# Nanobody substitutions against the putative ribosomal protein YlxQ

Target, YlxQ from unclassified Candidatus Izimaplasma: MNKKILNLLGLAYRARKVVLGQEFVLKELARTPNTVVFLASDSGDNIKKKINDKTKIYDFTLITQFTAEEISKAMGKENRRLVLVNDKGFNKKFREYLNS

Starting nanobody, numbered sequentially along the chain: QVQLVESGGGLVQAGGSLRLSCAASGFTSSIIAYHWYRQAPGKEREWVAAIFVDSGRTHYADSVKGRFTISRDNAKNTVYLQMNSLKPEDTAVYYCNVELRIRPYKVRWYWGQGTQVTVSA

Computed backbone of the complex, before any changes:
Amino acid sequence: MNKKILNLLGLAYRARKVVLGQEFVLKELARTPNTVVFLASDSGDNIKKKINDKTKIYDFTLITQFTAEEISKAMGKENRRLVLVNDKGFNKKFREYLNS
Amino acid sequence: QVQLVESGGGLVQAGGSLRLSCAASGFTSSIIAYHWYRQAPGKEREWVAAIFVDSGRTHYADSVKGRFTISRDNAKNTVYLQMNSLKPEDTAVYYCNVELRIRPYKVRWYWGQGTQVTVSA
């Protein structure tokens, strides 16, 4: 299950369906409903608090079981703690994996 | 209501050891992970370690790898942080943090009040 989720994130990245960077992710949350957001489990207190506050305002799926290293490696990147997937097809599949 | 009770802090000389405990209660949802954070005077709270309930996977900040061990007791919903080879730089308030799955797609983080660890030279 965890491997399938990370592989799907890698595919979403290659398809250019992800938003990277805290400022850009927060802006996208405000304009696009029902996205999927990865927040690294080893993130600091400040980013966790910001995202938790946004769960009170916006409707999105939050995935937290992966470290920054795992998230980054799935995309072939480094130092990525916060990733938004902005594609209805990918996001439906993420939710199916989370429910199985 | 969710409650987190930390214990085990204290004053110790450099090179010494302490074991922190955190008992979690009052939750109706499944625990995803236990985390330890710490906050030194005048600094931001920083992540130290995590253990995931479903897999038992553990992760550590680079500054504590090889010296600290996170573990849990499933029957007691208790997480521990064994801190060995303590350095003055480890002086901080240590916070327990519990990550709960509230709904299939939502999580919440809950914090304890913290326990002071002071490492003297």

All structures and binding outcomes here were computed, and none was measured in an assay.

## F52L

With F52L, predicted affinity fell far below that of the starting design, which remained the reference. Phe52, in the binder's CDR2, had rested against target Ser41 and Gln65, whereas the leucine variant could not be placed reliably on the target. Leucine is also hydrophobic, so the ring's size or flat shape probably mattered.

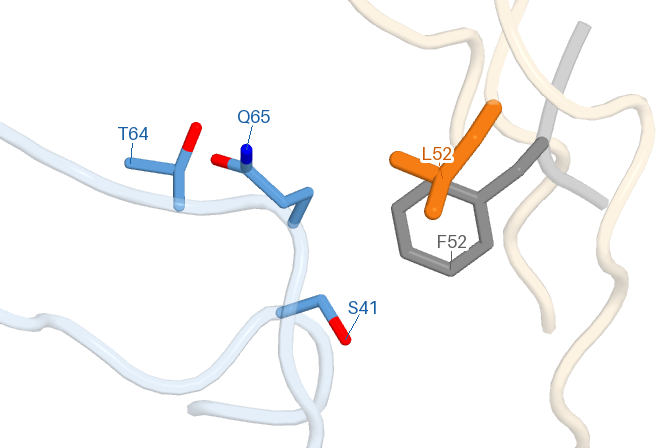
F52L beside target Ser41, Thr64 and Gln65, with the old side chain gray, the new one orange and target residues blue. Here and below, any dashes link polar atoms that lie close in one sampled model; a bond that most other predictions lack is treated as absent in the text.

## E99D

The computed effect of E99D on binding was favorable, and this candidate became the reference. In CDR3, Glu99 had hydrogen-bonded to target Thr64. Asp99 kept that bond and added a salt bridge to target Lys48. Binder Asn97 also gained a hydrogen bond to Lys48, and binder Arg101 one to the backbone of target Leu62. The shorter side chain apparently positioned the same negative charge better for the lysine.

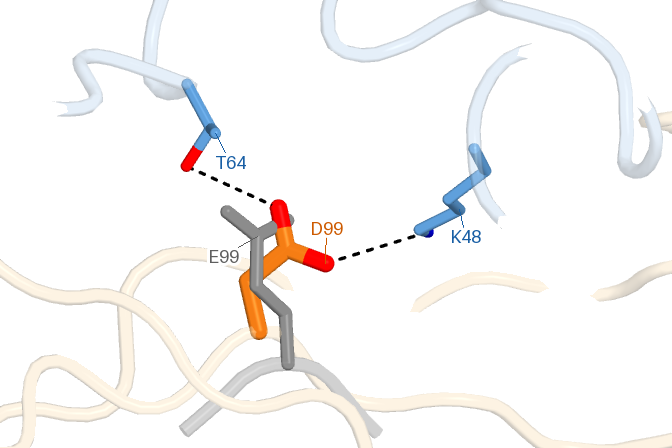
E99D with target Lys48 and Thr64.

## R101P

The R101P variant was predicted to be a far worse binder than the reference and was dropped. Arg101 in CDR3 had hydrogen-bonded to target Gln65 and the Leu62 backbone. Proline made no lasting contact, and binder Val107 lost its hold on Leu62. Proline cannot donate hydrogen bonds and restricts the backbone, and either property could have hurt this loop.

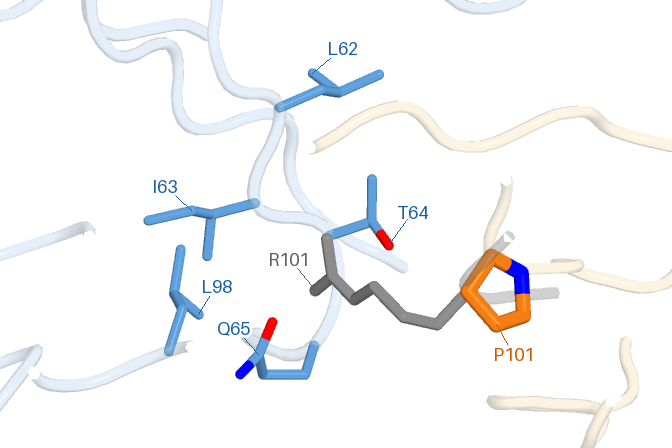
R101P with target Leu62, Ile63, Thr64, Gln65 and Leu98.

## F52Y+R57W+R101H

Expected affinity dropped sharply with F52Y+R57W+R101H, so the reference stood. In CDR2, Phe52 had lain against target Ser41, Gln65 and Thr67, and Arg57 had formed a salt bridge with target Glu70. These residues were replaced along with the hydrogen-bonding Arg101 of CDR3, and no dependable binding geometry emerged. The loss could not be assigned to any one substitution.

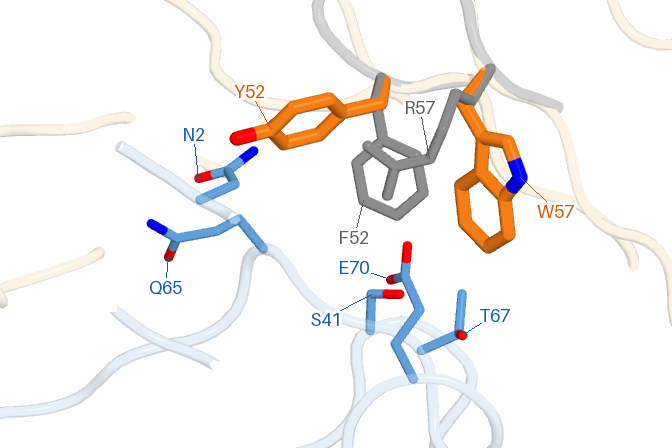
F52Y and R57W laid onto the earlier design's pose, with target Asn2, Ser41, Gln65, Thr67 and Glu70.

## W109D

The modelled effect of W109D was highly detrimental, and it was not kept. Trp109 in CDR3 had covered target Leu39, Lys48, Asn52 and Leu62. With aspartate, the complex had no trustworthy arrangement. A small charged group was probably a poor partner for the leucines, since burying a carboxylate strips away its favorable interactions with water.

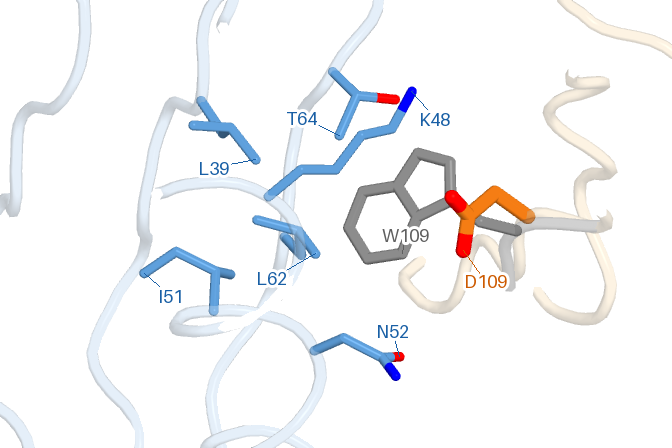
W109D laid onto the earlier design's pose, with target Leu39, Lys48, Ile51, Asn52, Leu62 and Thr64.

## H59E

The H59E candidate was a worse predicted binder than the reference and was set aside. Histidine and glutamate at this CDR2 position both leaned on target Thr67, so the contacts did not explain the decline.

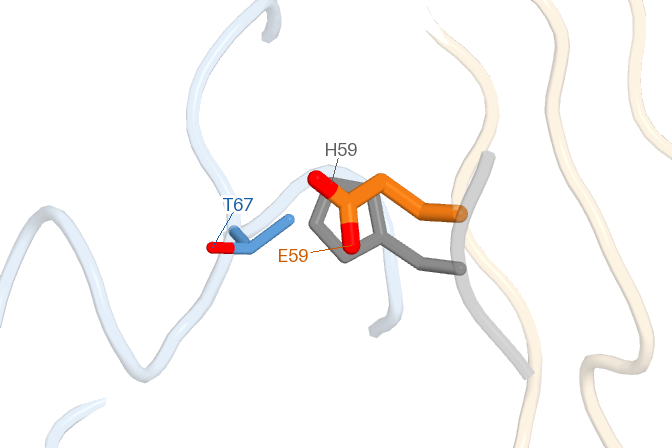
H59E with target Thr67.

## W109F

With W109F, predicted affinity increased, and the reference now carried E99D+W109F. Phe109 retained the tryptophan's contacts with target Leu39, Lys48, Asn52 and Leu62, reached Thr64 as well, and hydrogen-bonded to Asn52 through its own backbone. Binder His35 took over from binder Tyr37 in bonding to Lys48. Binder Lys106 gained bonds to the target backbone at Thr55 and Tyr58, while binder Arg101 lost its bond to Leu62. The smaller ring may have preserved hydrophobic cover while letting its neighbors settle more favorably.

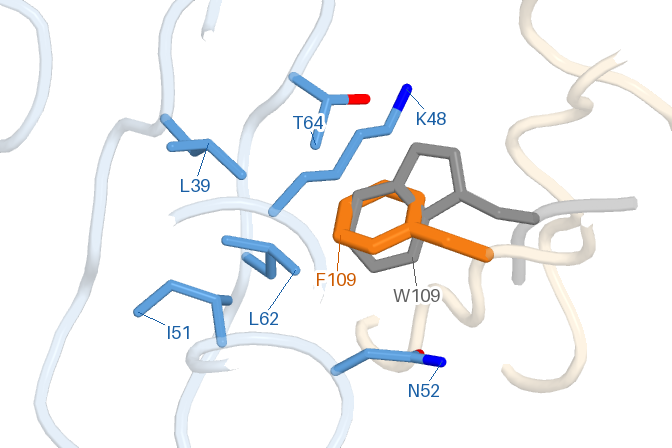
W109F with target Leu39, Lys48, Ile51, Asn52, Leu62 and Thr64.

## S55D

The computed effect of S55D was about neutral, leaving the reference unchanged. Ser55 in CDR2 had no persistent partner, and aspartate only grazed target Asn2. Nearby, binder Arg57 exchanged its salt bridge with target Glu70 for a hydrogen bond to the backbone of target Gln65, possibly an even trade.

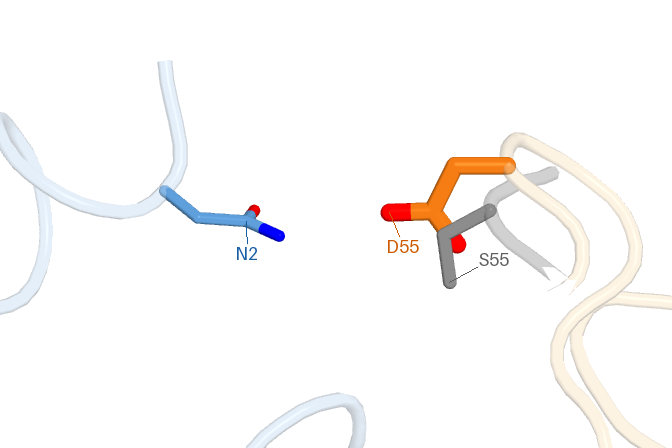
S55D with target Asn2.

## T58I

The T58I variant was predicted to bind about as well as the reference and was not adopted. Neither threonine nor isoleucine at this CDR2 position engaged the target steadily, which probably explained the tolerance. New contacts from binder Phe52 to target Thr64 and from binder Arg57 to the target's Gln65 backbone brought no evident benefit.

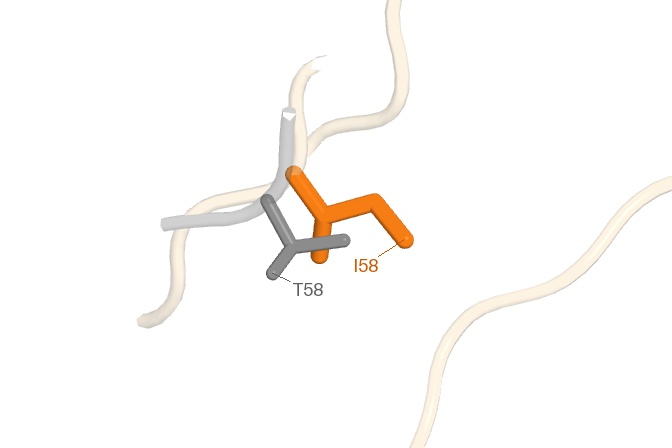
T58I, with no target residue close enough to be drawn.

## R57S+D99N+F109Y

Modelled affinity decreased steeply with R57S+D99N+F109Y, and the candidate was discarded. It lacked the charges behind the salt bridges from binder Arg57 to target Glu70 and from binder Asp99 to target Lys48. It also added a hydroxyl to the ring that had faced target Leu39 and Leu62. No reliable complex resulted, and any of these changes could have contributed.

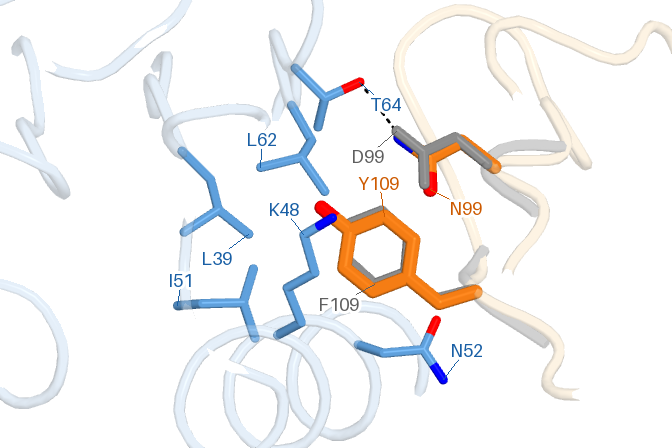
F109Y and D99N with target Leu39, Lys48, Ile51, Asn52, Leu62 and Thr64.

## I32L+S55D+P104R

The predicted effect of I32L+S55D+P104R was favorable, and all three substitutions entered the reference. In CDR3, Pro104 had only brushed target Asn99, whereas Arg104 lay against it. In CDR1, Leu32 gave up the isoleucine's faint contact with target Thr64. Binder Asp55 again skimmed target Asn2, and binder Arg57 again switched from target Glu70 to the Gln65 backbone. S55D alone had been neutral, and this candidate did not isolate the source of the gain.

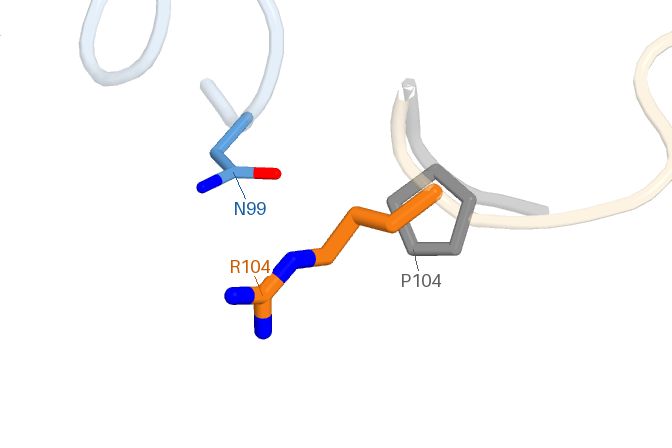
P104R with target Asn99.

## L32I+N97G+Y105E

The L32I+N97G+Y105E variant was computed to be a much poorer binder than the reference and was rejected. Binder Ile32 regained its light touch on target Thr64, while Gly97 in CDR3 lost the asparagine's hydrogen bond to target Lys48. Binder Tyr105 had spread over target Thr61, Arg95, Leu98 and Asn99. Glutamate kept the backbone pairing with target Leu62 and added a salt bridge to Arg95, but no longer reached Leu98. Binder Asp99 also lost its bond to Thr64. Lost aromatic packing and disrupted polar contacts may both have counted, and the new salt bridge did not make up the difference.

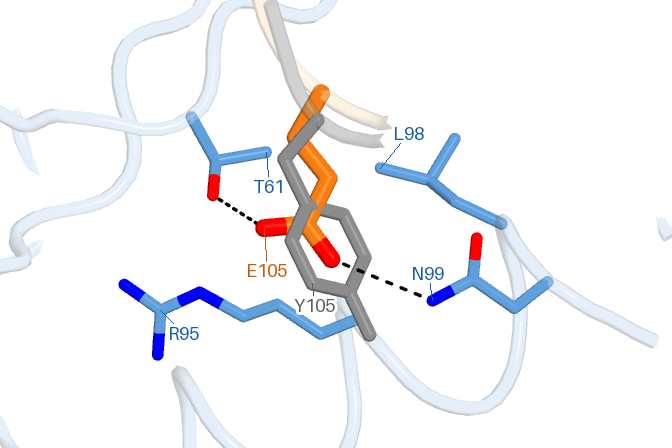
Y105E with target Thr61, Arg95, Leu98 and Asn99.

## R104K

With R104K, expected affinity stayed about level, and the reference kept arginine. Binder Lys104 preserved the positive charge but made only glancing contact with target Asn99, suggesting that the arginine's closer fit there was worth little.

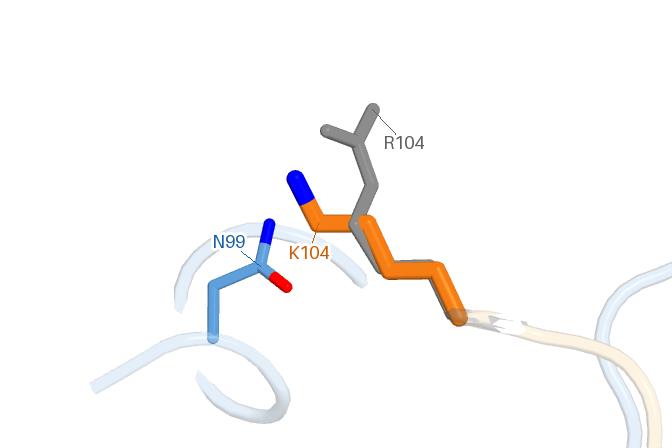
R104K with target Asn99.

## D99K

The effect of D99K on predicted binding was severely detrimental, so aspartate stayed. Binder Asp99 had paired with target Lys48 and hydrogen-bonded to target Thr64, while the lysine variant found no convincing placement. A longer, positive side chain would probably repel Lys48, consistent with the earlier preference for a short acidic residue.

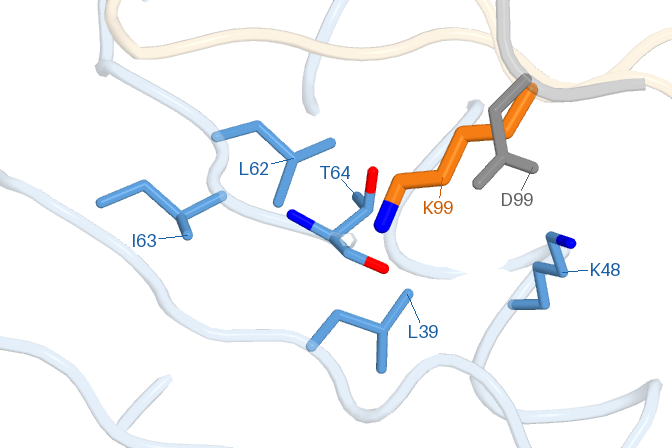
D99K laid onto the earlier design's pose, with target Leu39, Lys48, Leu62, Ile63 and Thr64.

## N97Y

The N97Y candidate was a far weaker modelled binder than the reference and was not carried forward. Binder Asn97 had hydrogen-bonded to target Lys48, whereas tyrosine merely pressed against it. Binder His35 lost its bonds to Lys48 and the backbone of target Ser41, although binder Tyr37 gained one to Lys48. The bulky ring probably disturbed the polar network around the lysine.

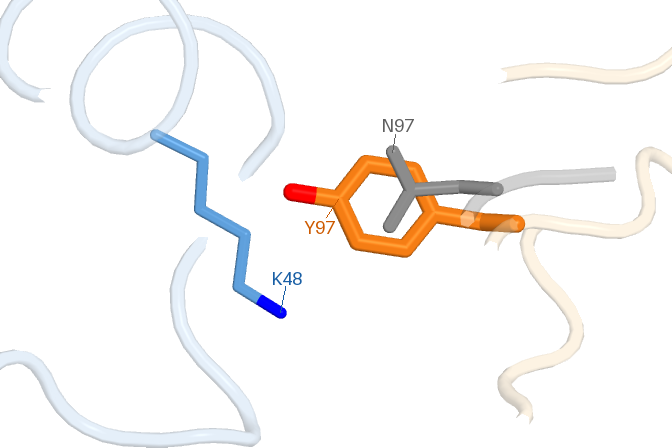
N97Y with target Lys48.

## F109E

With F109E, predicted affinity fell a long way, and the reference kept phenylalanine. The binder's ring had occupied the patch around target Leu39 and Leu62, and with glutamate no credible bound structure emerged. As with aspartate here, the likely cause was replacing a broad nonpolar surface with a charge.

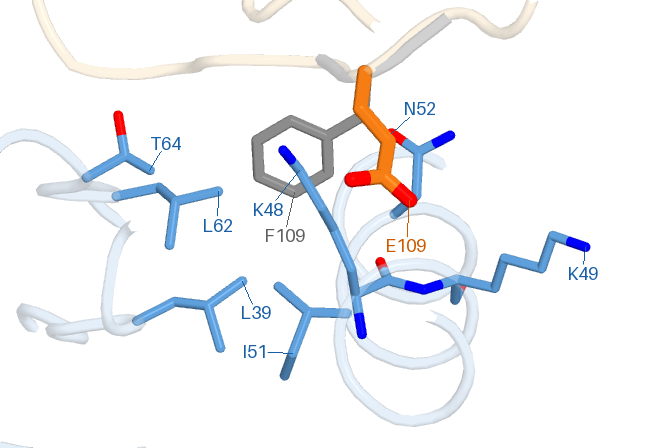
F109E laid onto the earlier design's pose, with target Leu39, Lys48, Lys49, Ile51, Asn52, Leu62 and Thr64.

## R104P

The computed effect of R104P was roughly neutral, and the reference was retained. Restoring proline removed this binder position's contact with target Asn99 at no clear cost. Arg104 was therefore unlikely to account by itself for the gain from I32L+S55D+P104R. That gain may have come from Leu32 or from the combination, but the contacts did not explain it.

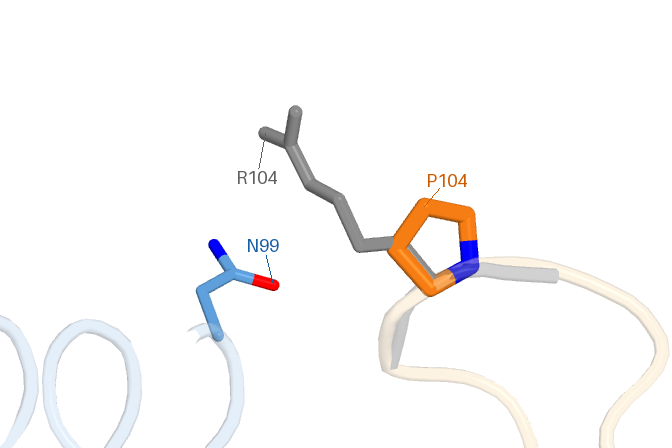
R104P with target Asn99.

## E99D+W109F+I32L+S55D+P104R

The best design overall carried these five substitutions. It was predicted to bind far better than the starting nanobody, and its interface was modelled with confidence.

Final sequence: QVQLVESGGGLVQAGGSLRLSCAASGFTSSILAYHWYRQAPGKEREWVAAIFVDDGRTHYADSVKGRFTISRDNAKNTVYLQMNSLKPEDTAVYYCNVDLRIRRYKVRFYWGQGTQVTVSA

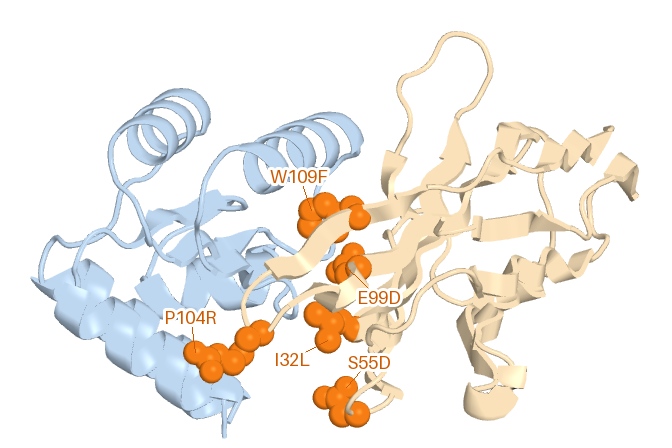
The whole final complex, with the target pale blue, the binder pale orange and the side chains that differ from the start as orange spheres.

## What YlxQ wants from a binder

The predictions favored compact polar partners around target Lys48. Binder Asp99 supplied the salt bridge and outperformed glutamate, while binder Asn97 and His35 supplied hydrogen bonds. At binder position 109 they favored a hydrophobic aromatic ring over target Leu39 and Leu62, with phenylalanine ahead of tryptophan.

Elsewhere in the binder, Phe52 was preferred to leucine, His59 to glutamate and Arg101 to proline. Binder Tyr105 lay against the target helix bearing Arg95 and Leu98 and paired with the Leu62 backbone, although it was never changed alone. The binder's framework residues Tyr37, Arg45, Trp47 and Trp111 lined the target stretch from Asp42 to Lys49, but their requirements went untested. Binder positions 55, 58 and 104 tolerated the substitutions tried.

The predictions argued against an acidic residue at binder position 109, a positive charge at 99, a bulky ring at 97, proline at 101 and loss of the ring at 52. They favored keeping the aromatic packing and the network around target Lys48 intact, and refining them with slightly smaller side chains of the same chemistry at binder positions 99 and 109.